The target is the Orf3-like protein from Borreliaceae.

Target sequence: MQVSKNMIVLNDREKGLMSISQEEEYENYKFALRKSIINDIENKIQIMEILYNIKTKNLYLIDGYKSFEAFINKFLIKKTQAYSYLKIYEHVLRGDLSINDIKQRGVVDVYKSIKSNEVTSQKSKKKPINTVAFST

Starting nanobody (both chains numbered sequentially): QVQLQESGGGLVQPGGSLRLSCAASGSTISNYDVGWYRQAPGKQREPVAISGRLGLEIYAEPVKGRFTISRDNAQNKVYLQMNSLKPEDTAVYYCWLENPLIKTSSWGQGTQVTVSS

The two are predicted to dock like this:
């Protein structure tokens, strides 16, 4: 909520009271947004790991699917999204990309960066990835 | 059914440091968001820091660069390293844990941190 500068003459205390309530609400929403974004990123990384393992271990054959593409057609996952997720996860496993890189830039920008590097060299070498013994 | 117990609070001078610990029992913390909230006298409880299940971290703006959250899934513990403490950091600090899928939360009893010159 914003108070119009020309609507009401409030004393400084009344102004502060109204501002503080809106400011607190805004800070709470900003924190909640960041938390929701973190949860979304972590869920996406888990989906990437799941898809990677289903594909590389041919687990889709257990249900009689003849290919990984046949498997993903039966789920609510677009083929382009599935393959972009596989590519990202491969770079995480190789140590070219960290989970924090994905947090800072988002999945779309990270994927675009990977495709760019296939044409021109761009490296982040500073951290060995201690990734990720995700057994969950 | 997770039970949380905080420790490490106390009285410290401005600029000092404290390390809070939270021991969890009843379940492993590996599948939960974990974190710390605080409540100063006369104020609402507010978030301080959260660590997601994969270790991504979020900090409230007033504590960025000064506080560091960490978790130890093997020992079932959550920590908050608090450096460069200010009088404004005086509060009861609560350990917090939430299942991010069903949004059920558990809270500790709180530990007092007092920063006083």
């Amino acid at each position: 909520m914003q108070v119009s500068k020309n609507m009401i003459v409030l004393n400084d205390r009344e102004k502060g009271l109204m501002s503080i309530s809106q400011e607190e609400e805004y800070e709470n929403y900003k924190f909640a947004l960041r938390k929701s974004i973190i949860n979304d990123i972590e869920n996406k990384i888990q989906i990437m790991e799941i898809l990677y393992n289903i594909k590389t271990k041919n687990l889709y054959l257990i249900d009689g699917y003849k290919s990984f593409e046949a498997f993903i057609n039966k789920f609510l996952i677009k083929k382009t999204q599935a393959y972009s997720y596989l590519k990202i996860y491969e770079h995480v496993l190789r140590g070219d990309l960290s989970i924090n890189d994905i947090k800072q830039r988002g999945v779309v920008d990270v994927y675009k960066s990977i495709k760019s590097n296939e044409v021109t060299s761009q490296k982040s070498k500073k951290k060995p990835i201690n990734t990720v013994a995700f057994s969950t | 059914q997770v039970q949380l117990q905080e420790s490490g609070g106390g009285l410290v001078q401005p600029g000092g440091s404290l390390r809070l610990s939270c021991a969890a029992s009843g379940s492993t913390i590996s599948n939960y968001d974990v974190g710390w909230y605080r409540q100063a006298p006369g104020k609402q409880r507010e978030p301080v820091a959260i660590s997601g299940r994969l270790g991504l971290e979020i900090y409230a703006e007033p504590v960025k660069g000064r506080f560091t959250i960490s978790r130890d899934n093997a020992q079932n513990k959550v920590y908050l390293q608090m450096n460069s403490l200010k009088p404004e950091d005086t509060a009861v600090y609560y350990c917090w844990l939430e299942n991010p899928l069903i949004k059920t939360s558990s809270w500790g009893q709180g530990t007092q941190v007092t920063v006083s010159s």

All structures and changes in binding were predicted by computation, and none was checked by experiment.

## Round 1: positions 53 and 54

R53→W + L54→M was predicted to impair binding severely. In the starting binder, both CDR2 residues made backbone hydrogen bonds to target E42, while R53 also bonded to target N43 and L54 lay against target E42 and I45. The variant could not be placed reliably, perhaps because tryptophan lacks arginine's flexible polar reach.

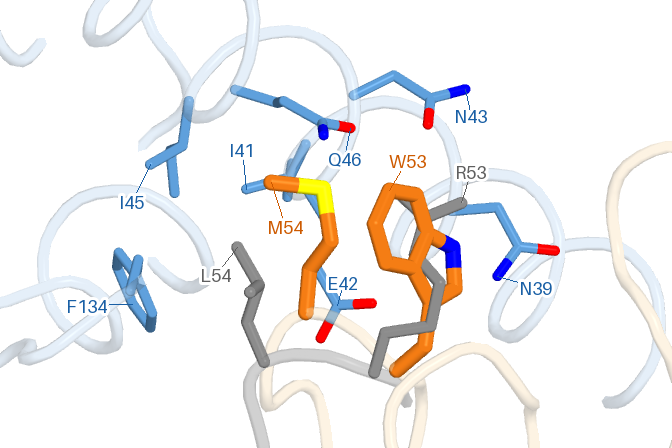
R53→W + L54→M overlaid on the earlier pose near target E42, N43 and I45, with old side chains gray, new ones orange and target residues blue. Throughout, dashed lines are the polar contacts of just the one model drawn; the text counts only contacts that most of the models share.

## Round 2: positions 50 and 102

I50→W + I102→T was predicted to improve binding. In CDR2, I50 had rested on target F31 and K35, and the broader tryptophan also reached I38, plausibly covering more nonpolar surface. CDR3 position 102 made no lasting contact before or after.

The pose shifted: binder K103 left the similarly charged target K35 and hydrogen-bonded to target N39, while binder L56 and W96 lost their packing on target I41 and K35, respectively. This became the running best.

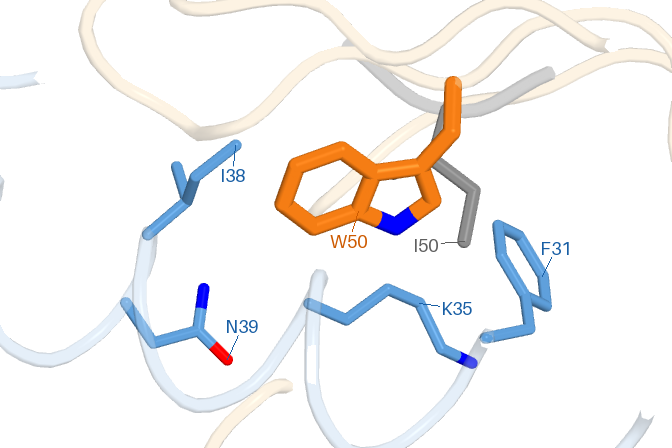
I50→W beside target F31, K35, I38 and N39.

## Round 3: positions 55 and 56

G55→N + L56→E was predicted to impair binding sharply and left no credible pose. Both CDR2 residues had bonded to target E42 through their backbones, and L56 nestled among target I38, E42, I99, N100 and K103. Glutamate probably put a charge in a partly greasy site beside another acid, and losing glycine may have strained the turn.

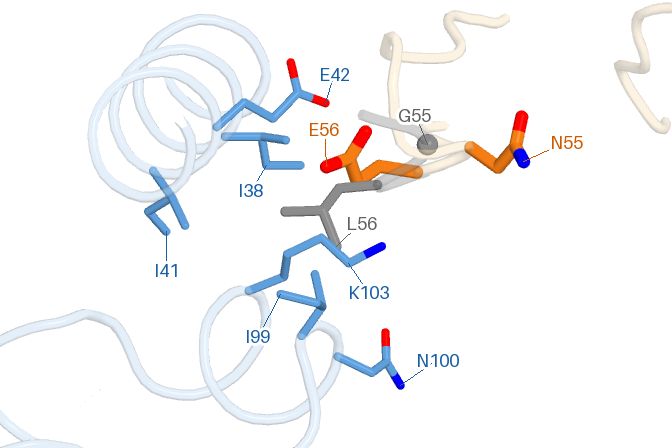
G55→N + L56→E near target I38, E42, I99 and K103.

## Round 4: positions 53, 56 and 100

For R53→V + L56→V + P100→V, the prediction was greatly impaired binding, with no dependable pose. Valine could not supply the side-chain hydrogen bonds that R53 now made to target N43 and Q46, and may have been too short to replace L56. Binder P100, in CDR3, had only grazed target N39.

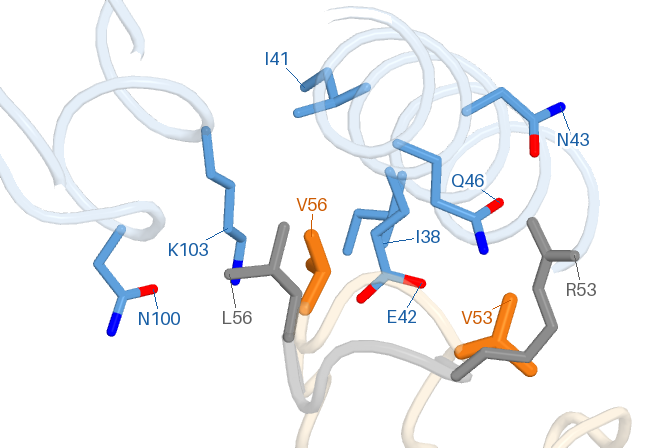
R53→V + L56→V overlaid on the earlier pose near target I38, E42, N43 and Q46.

## Round 5: positions 52 and 54

G52→P + L54→G was predicted to impair binding heavily, and the complex became uncertain. Binder G52 had merely brushed target E42, but proline restricts the backbone and may have distorted the loop. Glycine at 54 also removed the side chain that had covered target E42 and I45.

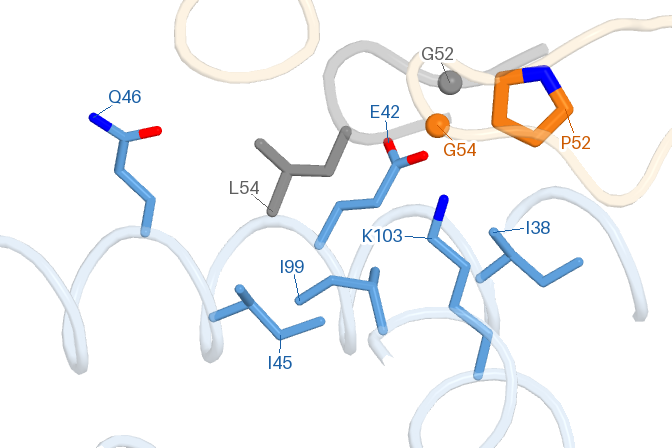
G52→P + L54→G near target E42, I45 and Q46.

## Round 6: positions 54 and 57

A large impairment of binding was predicted for L54→N + E57→W, with no trustworthy pose. The small, polar asparagine was probably a poor partner for target I45. Binder E57, in CDR2, had bonded to target K103 through its backbone, so its contacts did not reveal what tryptophan cost.

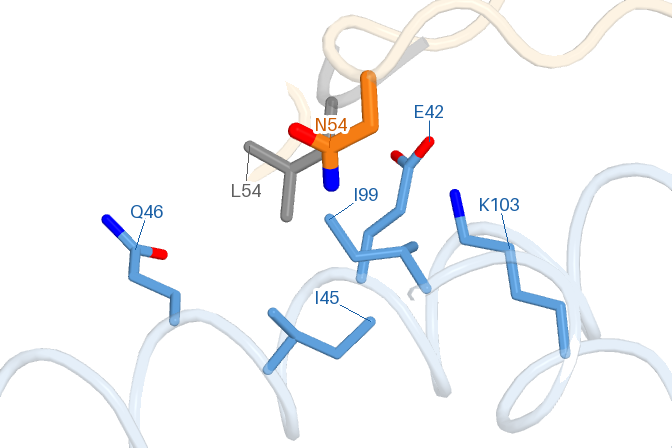
L54→N near target E42, I45 and Q46.

## Round 7: positions 53 and 58

R53→Q + I58→R was predicted to impair binding markedly, and no clear pose emerged. Glutamine can form hydrogen bonds, but is shorter than arginine and lacks its charge. In CDR2, I58 had lain against target F31, R34, K35 and I38, where an arginine was likely repelled by the two basic residues.

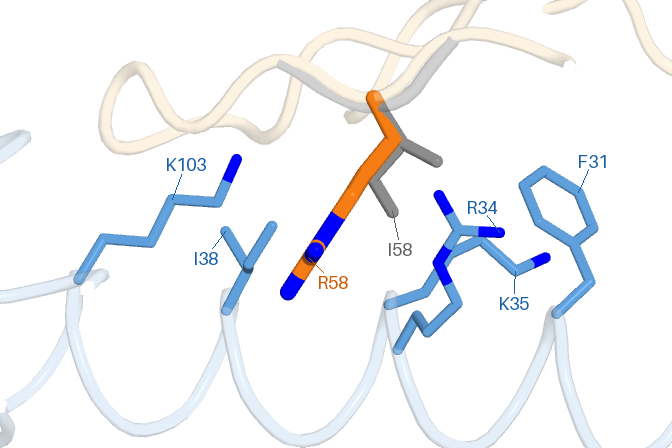
I58→R overlaid on the earlier pose near target F31, R34, K35 and I38.

## Round 8: positions 52, 56 and 58

With G52→V + L56→N + I58→W, binding was predicted to be strongly impaired, and the binder's placement was unresolved. Asparagine gave up the nonpolar surface that L56 had presented to target I38 and I99. The larger residues at 52 and 58 may also have crowded the interface, though these effects could not be separated.

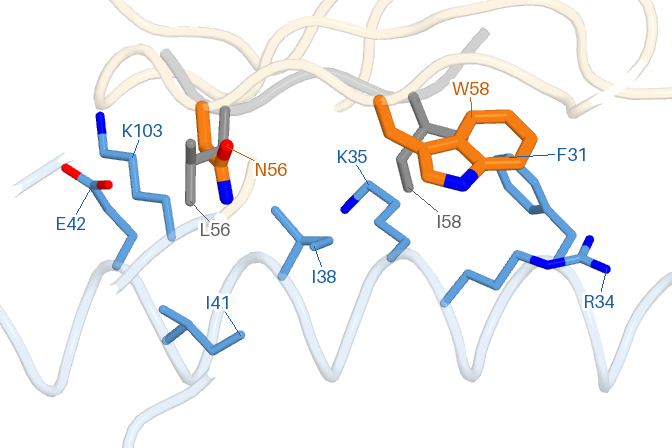
L56→N + I58→W near target F31, R34, I38 and E42.

## Round 9: positions 50 and 105

W50→I + S105→E was predicted to impair binding. Isoleucine kept target F31 and K35 but no longer reached I38, and binder K103 lost its bond to target N39. Binder D33 and W96 gained contacts with target K35, and binder Y59 with target R34, apparently without compensating. Since CDR3 position 105 had no persistent contact either way, losing tryptophan was the likelier cause.

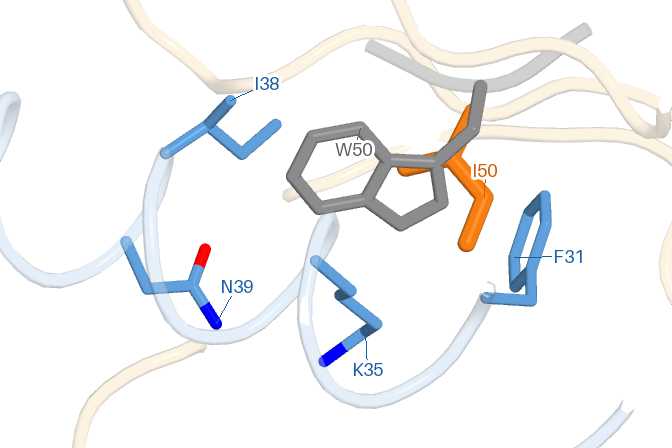
W50→I beside target F31, K35 and I38.

## Round 10: positions 59 and 101

Y59→V + L101→R was predicted to improve binding and became the running best. Tyrosine and valine at CDR2 position 59 both just skimmed target R34, and neither residue at CDR3 position 101 held a stable contact. The contacts did not explain the gain.

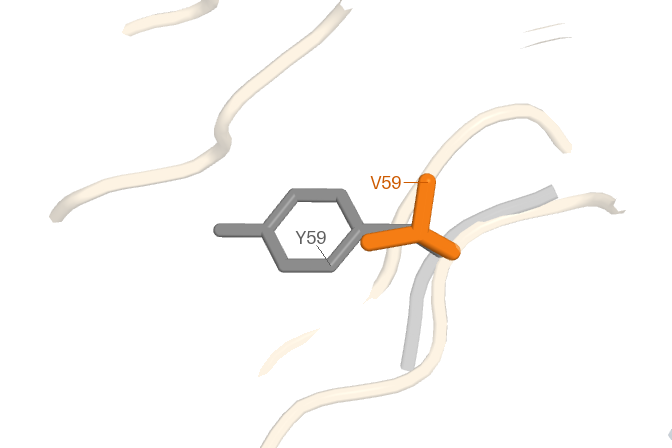
Y59→V, with no target residue near enough to be drawn.

## Round 11: positions 50, 53 and 98

The combination W50→I + R53→V + E98→S was predicted to impair binding drastically and gave no reliable pose. It removed the ring that reached target I38, the arginine that bonded to target N43 and Q46, and the CDR3 acid that formed a salt bridge with target K35. Any of these losses could have contributed.

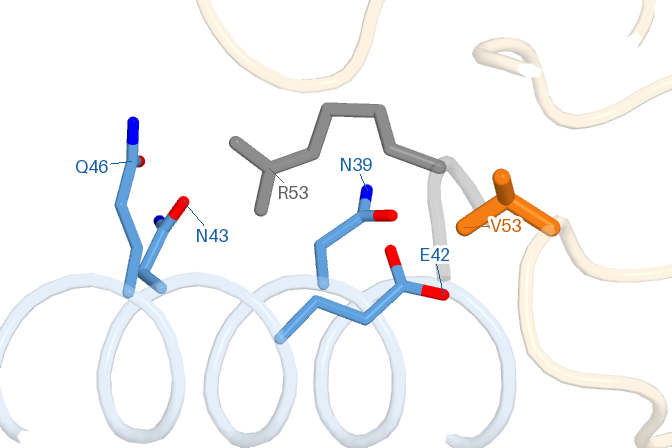
R53→V near target E42, N43 and Q46.

## Round 12: positions 53 and 54

Binding was predicted to be badly impaired by R53→L + L54→K, with no convincing placement. Leucine offered no polar group to target N43 or Q46. Lysine might have suited the nearby acids, but probably covered target I45 less well than leucine had.

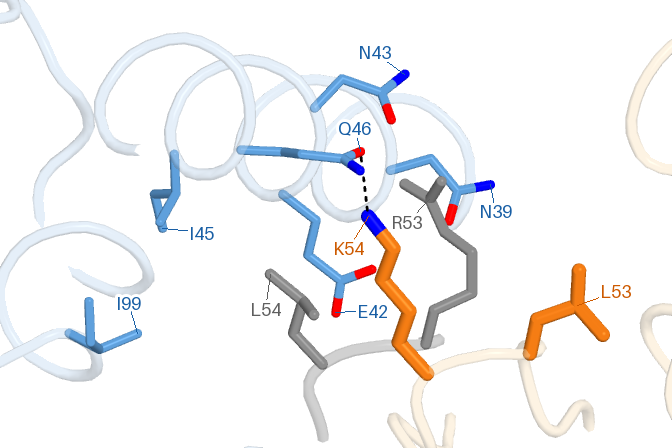
R53→L + L54→K near target E42, N43, I45 and Q46.

## Round 13: positions 53, 54 and 56

R53→L + L54→A + L56→I was predicted to impair binding greatly, leaving the pose undetermined. Arginine's polar tip was lost, and alanine left little to meet target I45. L56 had again been touching target I41 along with its other partners, and isoleucine, which branches nearer the backbone, may have fitted that site less well.

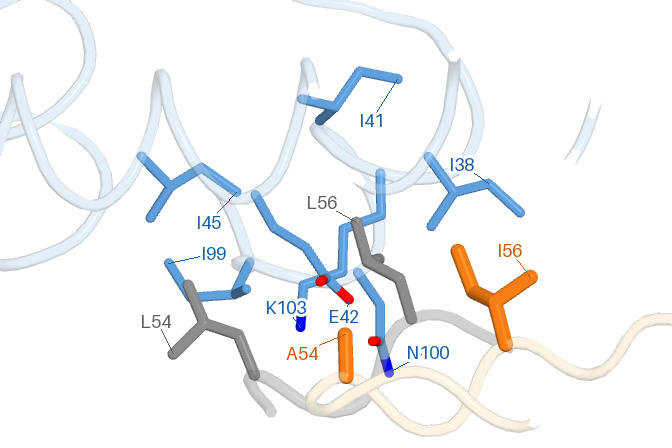
L54→A + L56→I near target I38, I41, E42 and I45.

## Round 14: positions 53, 55 and 59

For R53→N + G55→Y + V59→W, severely impaired binding was predicted, without a well-defined complex. Asparagine was probably too short to span target N43 and Q46, and tyrosine may have disturbed the turn where G55 bonded to target E42. Binder V59 had scarcely met the target.

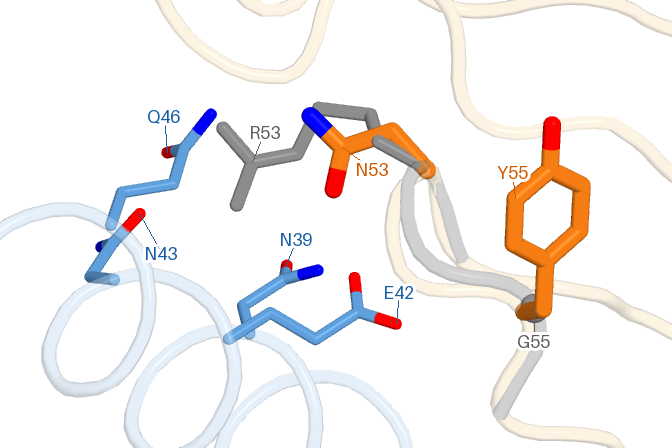
R53→N + G55→Y overlaid on the earlier pose near target E42, N43 and Q46.

## Round 15: positions 54, 58 and 104

L54→Y + I58→D + T104→V was predicted to improve binding and became the running best. Tyrosine kept leucine's contacts with target E42 and I45, extended across Q46 and hydrogen-bonded to E49. Aspartate gave up packing on target F31, K35 and I38 but formed a salt bridge with R34.

CDR3 position 104 remained without a regular partner. Around target K35, binder D33 gained a salt bridge and W96 gained packing, although binder K103 brought its like charge close again. Both CDR2 mutations plausibly helped, but neither was tested alone.

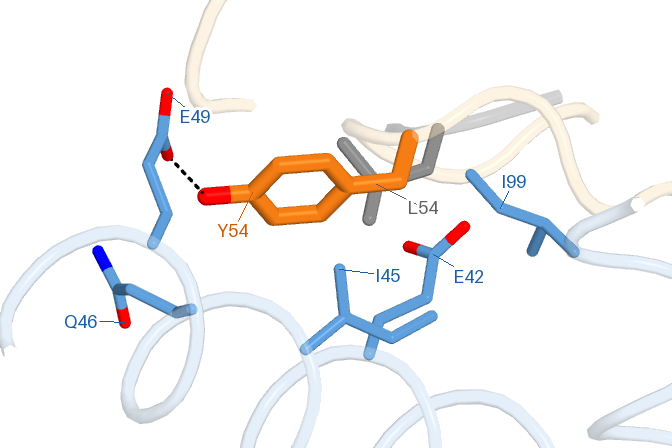
L54→Y beside target E42, I45, Q46 and E49.

## Round 16: positions 54, 57 and 100

Y54→F + E57→L + P100→K was predicted to impair binding substantially. Phenylalanine retained the packing but, lacking a hydroxyl, lost the hydrogen bond to target E49. Binder L57 lost the backbone bond to target K103 and only brushed it and I38.

Binder K100 bonded to target N39 and R53 gained a salt bridge with target E49, while binder D33 and R53 lost their bonds to target N39 and N43, respectively. The lost hydrogen bonds may have outweighed the gains, even with binder K103 drawn away from target K35.

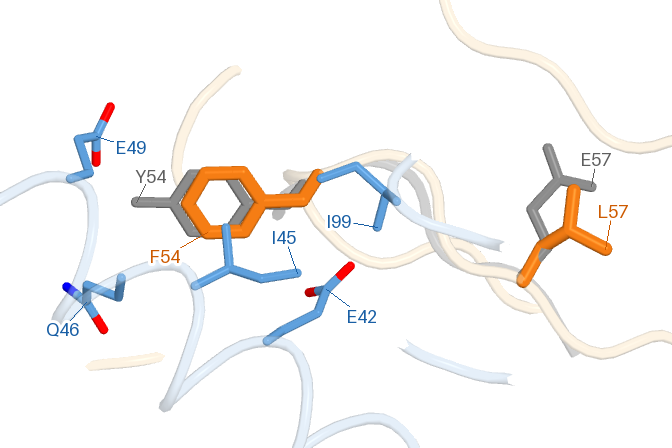
Y54→F + E57→L near target E42, I45, Q46 and E49.

## What the target wants

The best design came from round 15 and carried I50→W + L54→Y + I58→D + Y59→V + L101→R + I102→T + T104→V. It was predicted to bind far better than the start, with a confidently modelled interface.

Final sequence: QVQLQESGGGLVQPGGSLRLSCAASGSTISNYDVGWYRQAPGKQREPVAWSGRYGLEDVAEPVKGRFTISRDNAQNKVYLQMNSLKPEDTAVYYCWLENPRTKVSSWGQGTQVTVSS

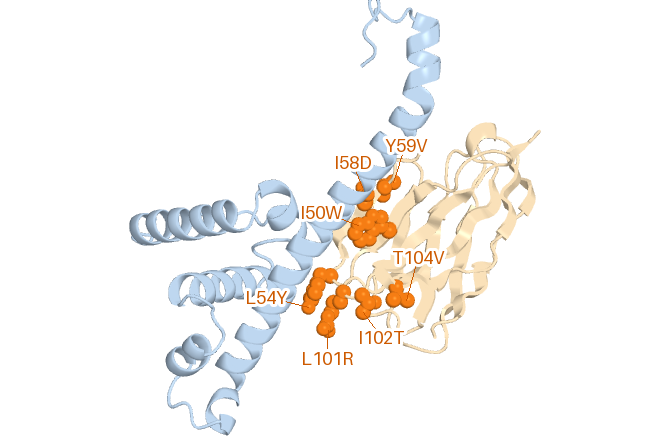
The final complex, with the target pale blue, the binder pale orange and side chains that differ from the start as orange spheres.

The predictions favored a binder whose CDR2 lay along the helical target surface from F31 to E49, with the backbone of residues 53 to 56 gripping target E42. They favored a broad aromatic at 50 over target F31, K35 and I38, arginine at 53 for target N43 and Q46, and leucine at 56 among target I38, I41 and I99. At 54, tyrosine offered both a ring for target I45 and a hydroxyl for E49. Acids suited the basic patch, with binder D58 facing target R34, and binder D33 and E98 facing target K35.

The predictions argued against replacing binder R53, L56, E57 or the glycines at 52 and 55, against small residues at 54, and against basic or bulky ones at 58. Because mutations always came in groups, these preferences remained inferences, best supported at 53 and 56, where every variant with a replacement lost its reliable pose.